# Design review: a nanobody against an AlpA family phage regulatory protein

The target was an AlpA family phage regulatory protein from Betaproteobacteria.

Target sequence: MTKTVHAPLKRIFLDLPAVAEVVALSESTVQELVRLGQFPLPRQTSGRRVGWLVREVEEWAESRPASTLPPPANTGAKKARRATTQPRA

Starting nanobody, numbered sequentially rather than by an antibody scheme: EVQLVESGGGVVQPGGSLRLSCAASGFTSSISVMYWYRQAAGIERELIASIAEGGNTIYVDSVKGRFTISRDNSENTMYLQMNSLRAEDTGLYYCAALVFISSSTAMRYWGQGTLVTVSS

The predicted pose of the binder on its target:
């Protein structure tokens, strides 16, 4: 475990735009995952501001399941999707 | 003004029950996660339970099976039903709320706390 006294700067906390960028999701998706309880809880940084600890985001990312889930329900189970028309507005 | 106000604390015998409430007012955005923390004398606040807007709950091991967190999103109120209370549950219980302010800022707000004393 080799450390330099002045290693390249490491981010410690990420704000919402930064955490979305580093996990390759939109900010809206990160917010949704938070509302679903499926994203790390942020930590208080200053006053009421919060940020995500990079280590905890990395641990979350490493715990994501590999893409071995079954295909979507319409794969192989349906001859065709319903017409490609969108739901009427 | 944004406020979180806890209530329901009091003195109770070991084995007893209490129900805490946290009323949120003044928030212009939905509250993404609500939390209960507790603080015993001489110790840092510890998270004990959280509930996401979508209903997912998290508990620390020391309260699992004894405490139940719930929330009523229409009234912006969260509850903590505390059963089988023990002396080590004594402390100040704080409500906290995580909100996203505008598209880019997340903030956590705190209540003032309500005291729970479990003593025989």
């Amino acid at each position: 475990m080799t450390k330099t006294v002045h290693a390249p700067l490491k981010r410690i906390f990420l704000d919402l735009p930064a955490v979305a960028e580093v996990v390759a999701l939109s900010e809206s998706t990160v917010q949704e995952l938070v509302r679903l309880g499926q994203f790390p809880l942020p930590r208080q940084t200053s006053g009421r501001r919060v940020g995500w600890l990079v280590r905890e985001v990395e641990e979350w990312a490493e715990s994501r399941p590999a893409s071995t889930l079954p295909p979507p329900a319409n794969t192989g189970a349906k001859k065709a999707r319903r017409a490609t028309t969108q739901p009427r507005a | 003004e944004v406020q979180l106000v806890e209530s329901g604390g009091g003195v109770v015998q070991p084995g007893g029950s209490l129900r805490l409430s946290c009323a949120a007012s003044g928030f212009t955005s939905s509250i993404s996660v609500m939390y209960w923390y507790r603080q015993a004398a001489g110790i840092e606040r510890e998270l004990i339970a959280s509930i996401a807007e979508g209903g997912n709950t998290i508990y620390v091991d020391s309260v699992k099976g004894r405490f139940t967190i719930s929330r009523d999103n229409s009234e912006n109120t969260m509850y903590l039903q505390m059963n089988s209370l023990r002396a080590e549950d004594t402390g100040l219980y704080y409500c906290a709320a995580l909100v996203f302010i505008s598209s880019s800022t997340a903030m956590r707000y705190w209540g003032q706390g309500t005291l729970v004393t479990v003593s025989s």

Nothing was measured; all structures and effects on binding were computed predictions.

## CDR3 and its surroundings

The first design made p.Met107Glu in CDR3, where methionine lay against the target's Arg48. The predicted effect on binding was an improvement over the start, making this the current lead. Glu107 stayed against Arg48, while the binder's Phe100 lost contact with target Trp52. An acidic side chain probably suited this arginine-rich stretch.

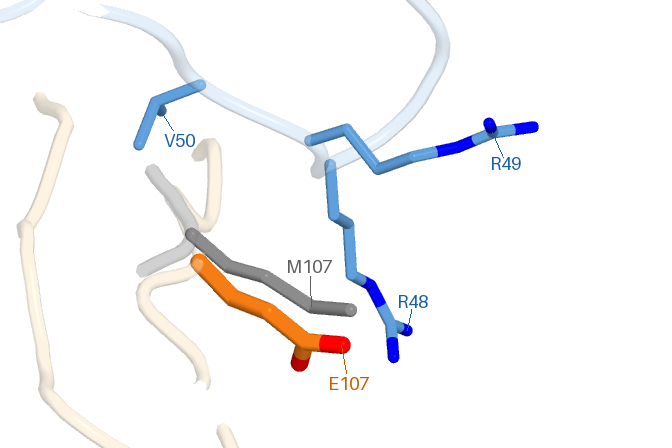
The p.Met107Glu change, with the old side chain in gray, the new one in orange and target Arg48, Arg49 and Val50 in blue. Here and below, any dashes link polar atoms that lie close in one sampled model; the description keeps to bonds found in a majority of the models.

Next came p.Ser104Gly/p.Thr105Ile. Ser104 had rested on target Pro17 and hydrogen-bonded to Glu27, while Thr105 grazed target Leu16. Predicted binding increased, and both changes were kept. Gly104 only brushed target Leu16 and Gln31, but Ile105 settled against target Arg49. The binder's Phe100 and Ala106 also met target Trp52, and its Arg108 hydrogen-bonded to target Gln44. These gains may have outweighed the serine's lost contacts, though neither change could be credited alone.

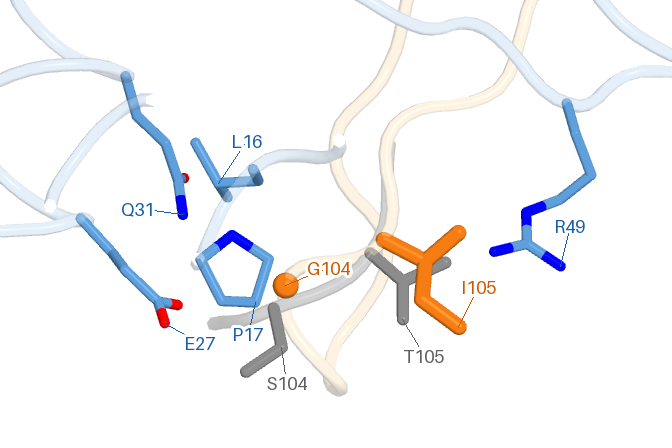
The p.Ser104Gly/p.Thr105Ile changes with target Leu16, Pro17, Glu27, Gln31 and Arg49.

The design p.Ser32Trp/p.Leu98Trp/p.Ala106Tyr/p.Arg108Glu spanned CDR1 and CDR3. Ser32 had skimmed target Val34 and Arg35, and Leu98 sat against target Pro42 and Val50. Ala106 touched target Trp52 and shared a backbone hydrogen bond with Val50, while Arg108 bonded to target Gln44 and the Arg48 backbone. With these changes installed, the nanobody was predicted to be a far inferior binder, and they were dropped. It could not be placed confidently on the target. Three bulkier side chains may have crowded the interface.

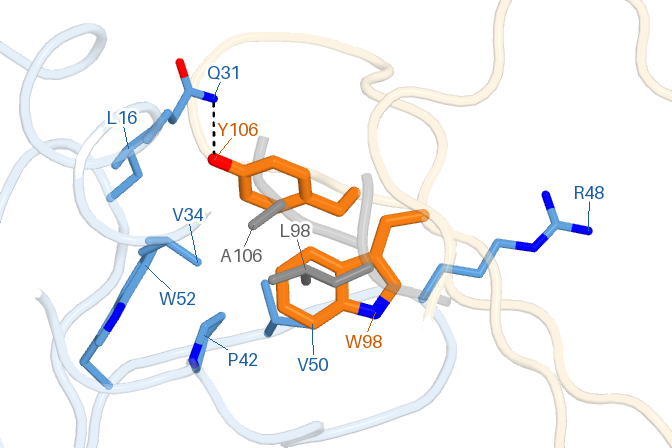
The p.Leu98Trp/p.Ala106Tyr changes among target residues including Pro42, Val50 and Trp52.

## CDR2 beside target Arg35 and Gly37

In p.Asn56Asp, the outgoing asparagine had lain against target Gly37 and hydrogen-bonded to its backbone. The modelled nanobody ended up binding worse than the current lead, so Asn56 stayed. Asp56 made only glancing contact with target Leu36 and Gly37. Aspartate lacks the amide's hydrogen-bond donor, which probably cost that bond.

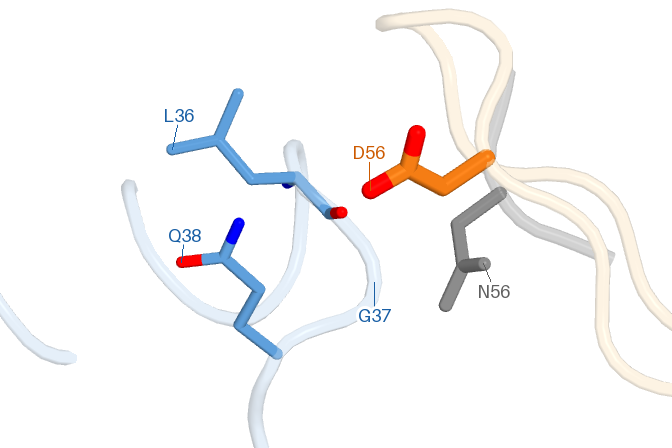
The p.Asn56Asp change beside target Leu36, Gly37 and Gln38.

The pair p.Glu53Trp/p.Glu107Gln replaced two glutamates. Glu53 had lain along target Arg35, their backbones hydrogen-bonded, and Glu107 against target Arg48. The computed effect on binding was a large reduction, and the current lead stood. No reliable bound arrangement emerged. Added bulk or lost negative charge could have been responsible, but the two were not separated.

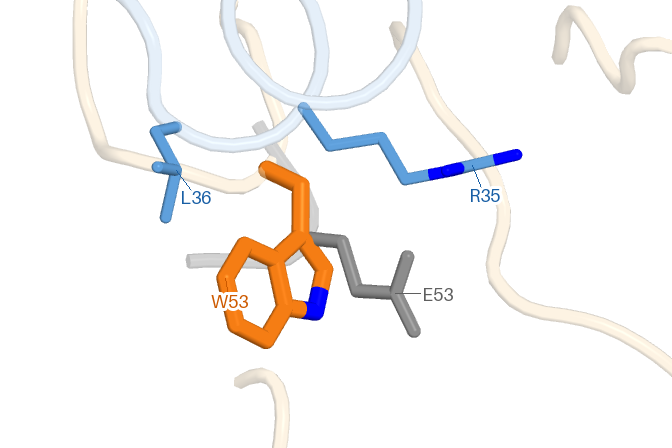
The p.Glu53Trp change beside target Arg35 and Leu36.

## The target surface around Gln31 and Val34

The change p.Phe100Met replaced a CDR3 ring nestled among target Leu16, Gln31, Val34 and Trp52. Predicted binding decreased sharply, and Phe100 was retained. The model found no dependable placement for this design. Since methionine is also hydrophobic, the ring's shape and rigidity probably mattered as well as its nonpolar character.

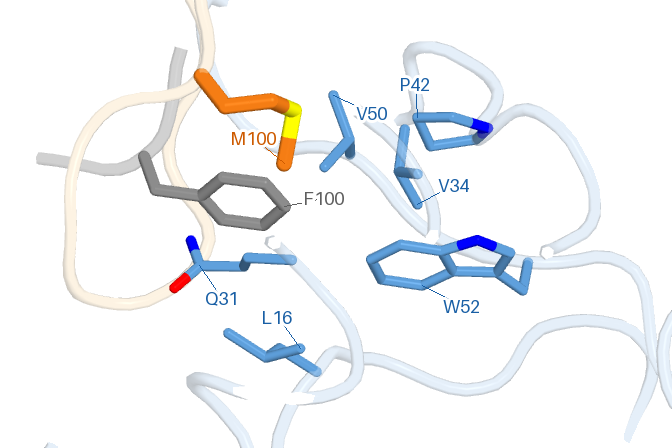
The p.Phe100Met change among target residues including Leu16, Gln31, Val34 and Trp52.

The design p.Phe100Arg/p.Arg108Leu altered the same ring along with the arginine that contacted target Gln44 and Arg48. With both installed, the nanobody was expected to be a much poorer binder, and the pair was set aside. Its position on the target was uncertain. A charge on a largely nonpolar patch was a plausible cause, although this design could not apportion the loss.

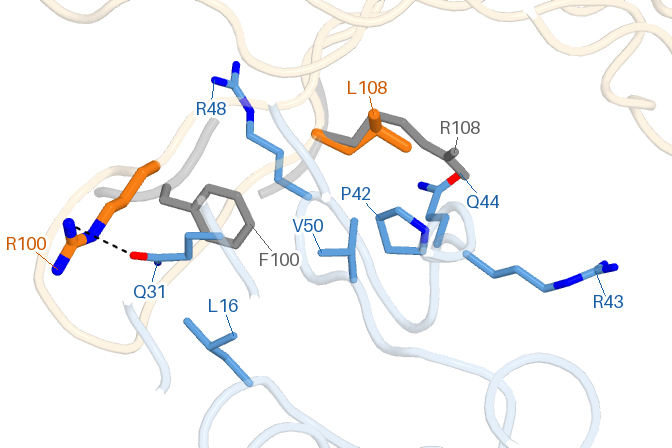
The p.Phe100Arg/p.Arg108Leu changes with target residues including Leu16, Gln31, Gln44 and Arg48.

In CDR1, p.Ser32Tyr replaced a serine in light contact with target Val34 and Arg35. The nanobody ended up binding far worse in the prediction, so the serine remained. No trustworthy complex was obtained. The likely reading was that an aromatic ring had too little room against the target helix.

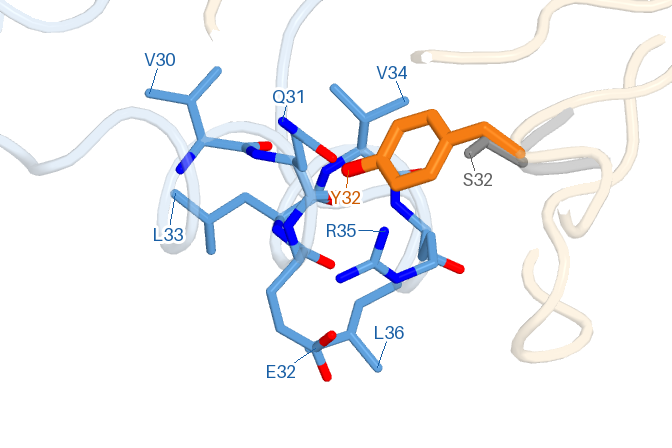
The p.Ser32Tyr variant laid onto the earlier design's pose, beside target residues Val30 through Leu36.

The pair p.Phe100His/p.Glu107Trp changed the ring beside target Leu16, Gln31, Val34 and Trp52, and the glutamate on target Arg48. Judged against the current lead, the predicted effect was a steep reduction in binding, and neither change was kept. New contacts could not be assigned with confidence. A more polar ring at 100, a bulky neutral residue at 107, or both may have been to blame.

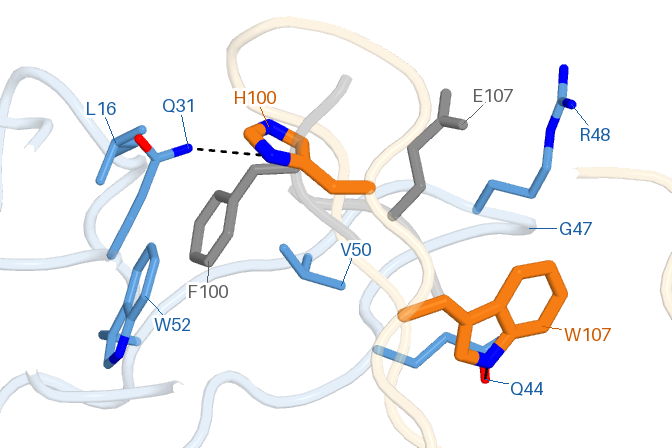
The p.Phe100His/p.Glu107Trp changes with target residues including Leu16, Gln31, Arg48 and Trp52.

The change p.Glu53Asn shortened and neutralized the CDR2 side chain lying along target Arg35. Computed binding showed a large decrease, and Glu53 stayed. Asn53 scarcely reached Arg35 and lost the backbone bond. The binder's Ala52 gained contact with that arginine, but its Val33 and Ile58 left target Leu41, and Asn56 no longer rested on target Gly37. The shorter side chain may have let the loop shift.

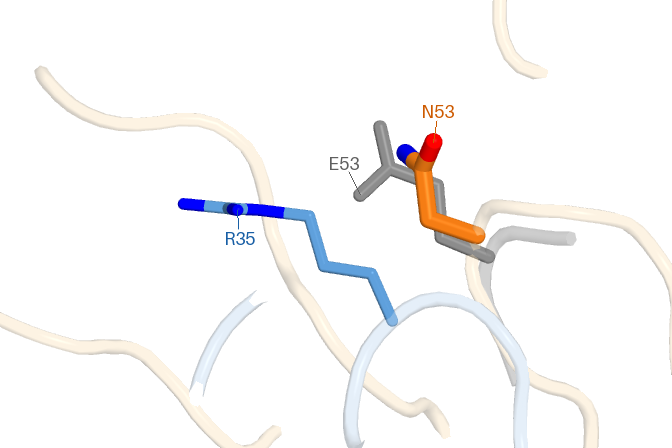
The p.Glu53Asn change beside target Arg35.

## CDR3 beside target Gln44

In p.Arg108Gln, the original arginine had leaned on and hydrogen-bonded to target Gln44, with a backbone bond to target Arg48. With glutamine installed, the nanobody was predicted to be a superior binder and became the current lead. Gln108 kept only the backbone bond, so contacts did not explain the gain. Removing a positive charge near several target arginines may have eased repulsion.

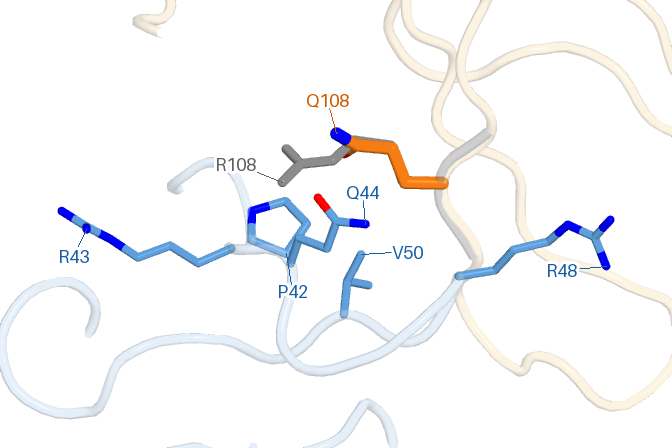
The p.Arg108Gln change with target Pro42, Arg43, Gln44, Arg48 and Val50.

The following design combined p.Ile58Lys/p.Ile101Val/p.Gly104Ser/p.Gln108Leu. Ile58 had grazed target Leu41, Ile101 had no consistent partner, Gly104 brushed target Leu16 and Gln31, and Gln108 held the backbone bond to target Arg48. The modelled nanobody ended up binding better, and all four changes were carried forward.

Leu108 kept that bond and added contact with target Gln44 and Val50, while Ser104 again met target Pro17 and hydrogen-bonded to Glu27. Lys58 only skimmed target Phe39 and Leu41, and Val101 made no lasting contact. The binder's Ser102 and Ser103 gained backbone hydrogen bonds to target Gln31, and Phe100 lost target Trp52. Positions 104 and 108 seemed the likeliest contributors, but neither was isolated.

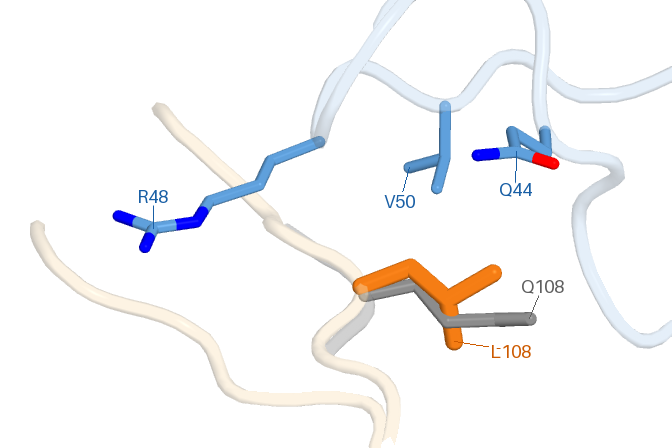
The p.Gln108Leu change with target Gln44, Arg48 and Val50.

## The binder loops around target Arg35

The change p.Glu53Tyr replaced the glutamate that met target Arg35 through both side chain and backbone. Its predicted effect on binding was about neutral, and the current lead was retained. Tyr53 preserved both interactions. Set beside the asparagine result, this suggested that reach along the arginine mattered more than negative charge.

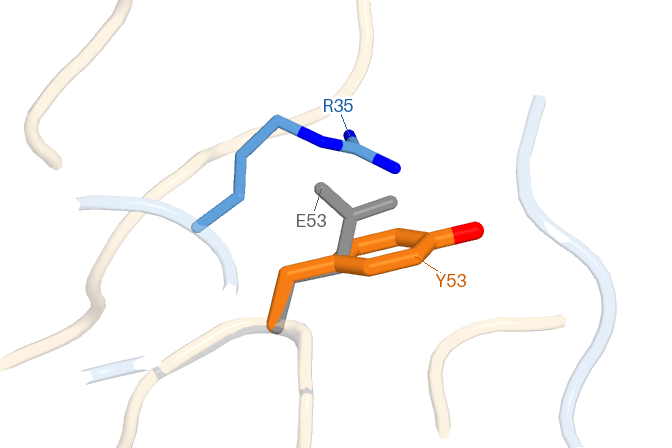
The p.Glu53Tyr change beside target Arg35, with the old binder laid onto the new pose.

The single change p.Phe100His swapped the ring resting on target Leu16, Gln31 and Val34. Expected binding fell greatly, and phenylalanine stayed. The model could not settle on a bound position. Aromaticity alone appeared insufficient, probably because histidine is smaller and more polar.

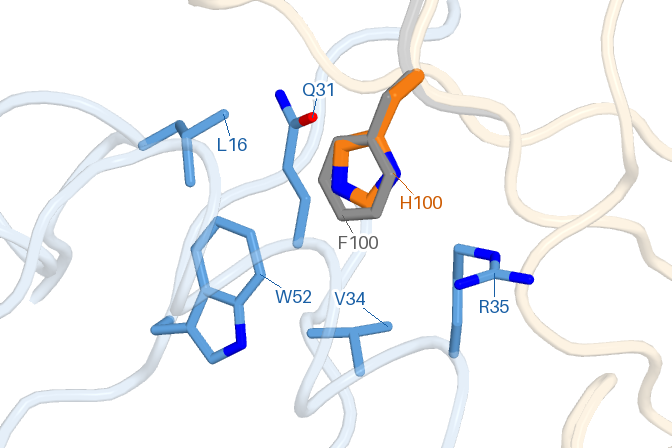
The p.Phe100His change with target Leu16, Gln31, Val34, Arg35 and Trp52.

The pair p.Ala52Ser/p.Ala106Ile replaced two binder alanines. Ala52 had lightly touched target Val34 through Gly37, and Ala106 target Arg48, Val50 and Trp52. With both changes installed, the nanobody was computed to be a far weaker binder, and they were discarded. Ser52 hydrogen-bonded to the target's Arg35 backbone and Ile106 pressed on target Val50 and Trp52. However, the bonds from Asn56 to target Gly37 and from Ser102 to target Gln31 disappeared, so the larger residues may have displaced their neighbors.

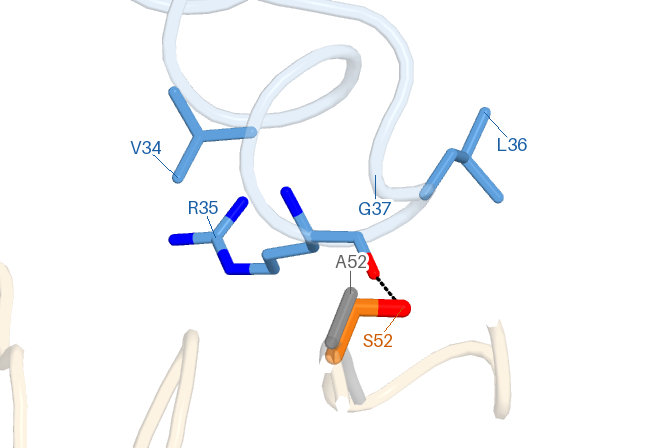
The p.Ala52Ser change beside target Val34, Arg35, Leu36 and Gly37.

The design p.Ser32Leu/p.Glu53Ala/p.Leu98Thr/p.Glu107Asp involved all three CDRs. Ser32 had skimmed target Val34 and Arg35, Glu53 engaged that same arginine, Leu98 covered target Pro42 and Val50, and Glu107 met target Arg48. The nanobody ended up binding far worse in the model, leaving the current lead unchanged. No convincing complex formed. Crowding at 32 or lost reach at the other positions could have contributed.

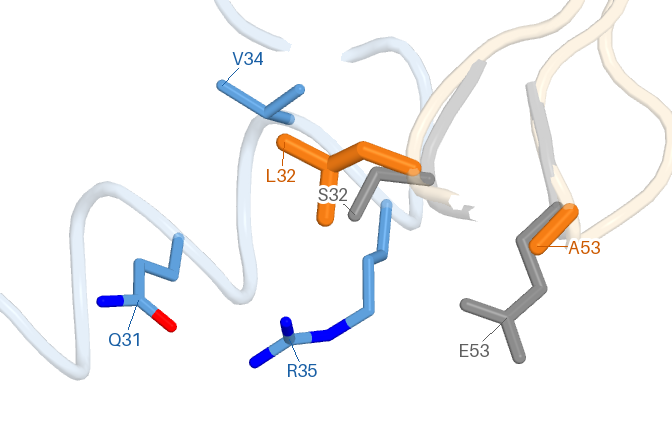
The p.Ser32Leu/p.Glu53Ala changes beside target Gln31, Val34 and Arg35, with the variant laid onto the earlier design's pose.

## The whole interface

The best design differed from the start by p.Ile58Lys/p.Ile101Val/p.Thr105Ile/p.Met107Glu/p.Arg108Leu. It was predicted to bind far better than the start, with a confidently modelled interface.

Its sequence: EVQLVESGGGVVQPGGSLRLSCAASGFTSSISVMYWYRQAAGIERELIASIAEGGNTKYVDSVKGRFTISRDNSENTMYLQMNSLRAEDTGLYYCAALVFVSSSIAELYWGQGTLVTVSS

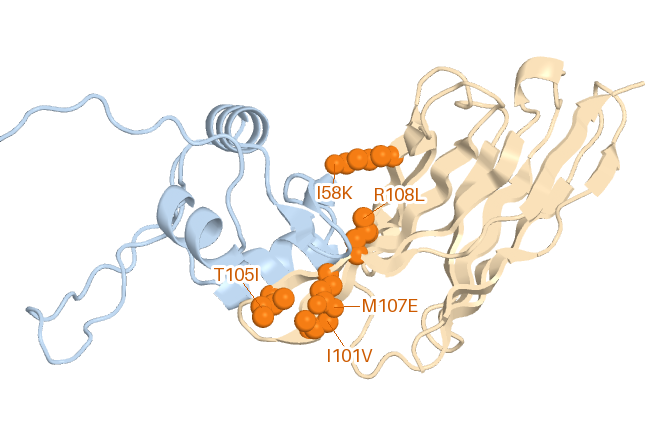
The whole final complex, with the target in pale blue, the binder in pale orange and side chains that differ from the start as orange spheres.

The predictions favored a nonpolar CDR3 core, with Phe100 on target Leu16, Gln31 and Val34, and Leu98 on target Pro42 and Val50. Around it, they preferred glutamate at 107 against target Arg48, and an uncharged residue at 108 that kept the backbone bond there. Binder residues 102 to 104 supplied hydrogen bonds to target Gln31 and Glu27. The binder's Val33, Tyr109 and Trp110, never varied, met target Leu41, Arg48 and Gln44 respectively.

In CDR2, the predictions favored asparagine at 56 for target Gly37, backbone bonds from positions 53 and 54 to target Arg35, and a side chain at 53 able to lie along that arginine, such as glutamate or tyrosine.

They argued against replacing Phe100, shortening Glu53, or putting aspartate at 56 or bulk at 32. Replacing Leu98 and enlarging Ala52 or Ala106 also looked unfavorable for predicted binding, though that evidence came only from combined changes.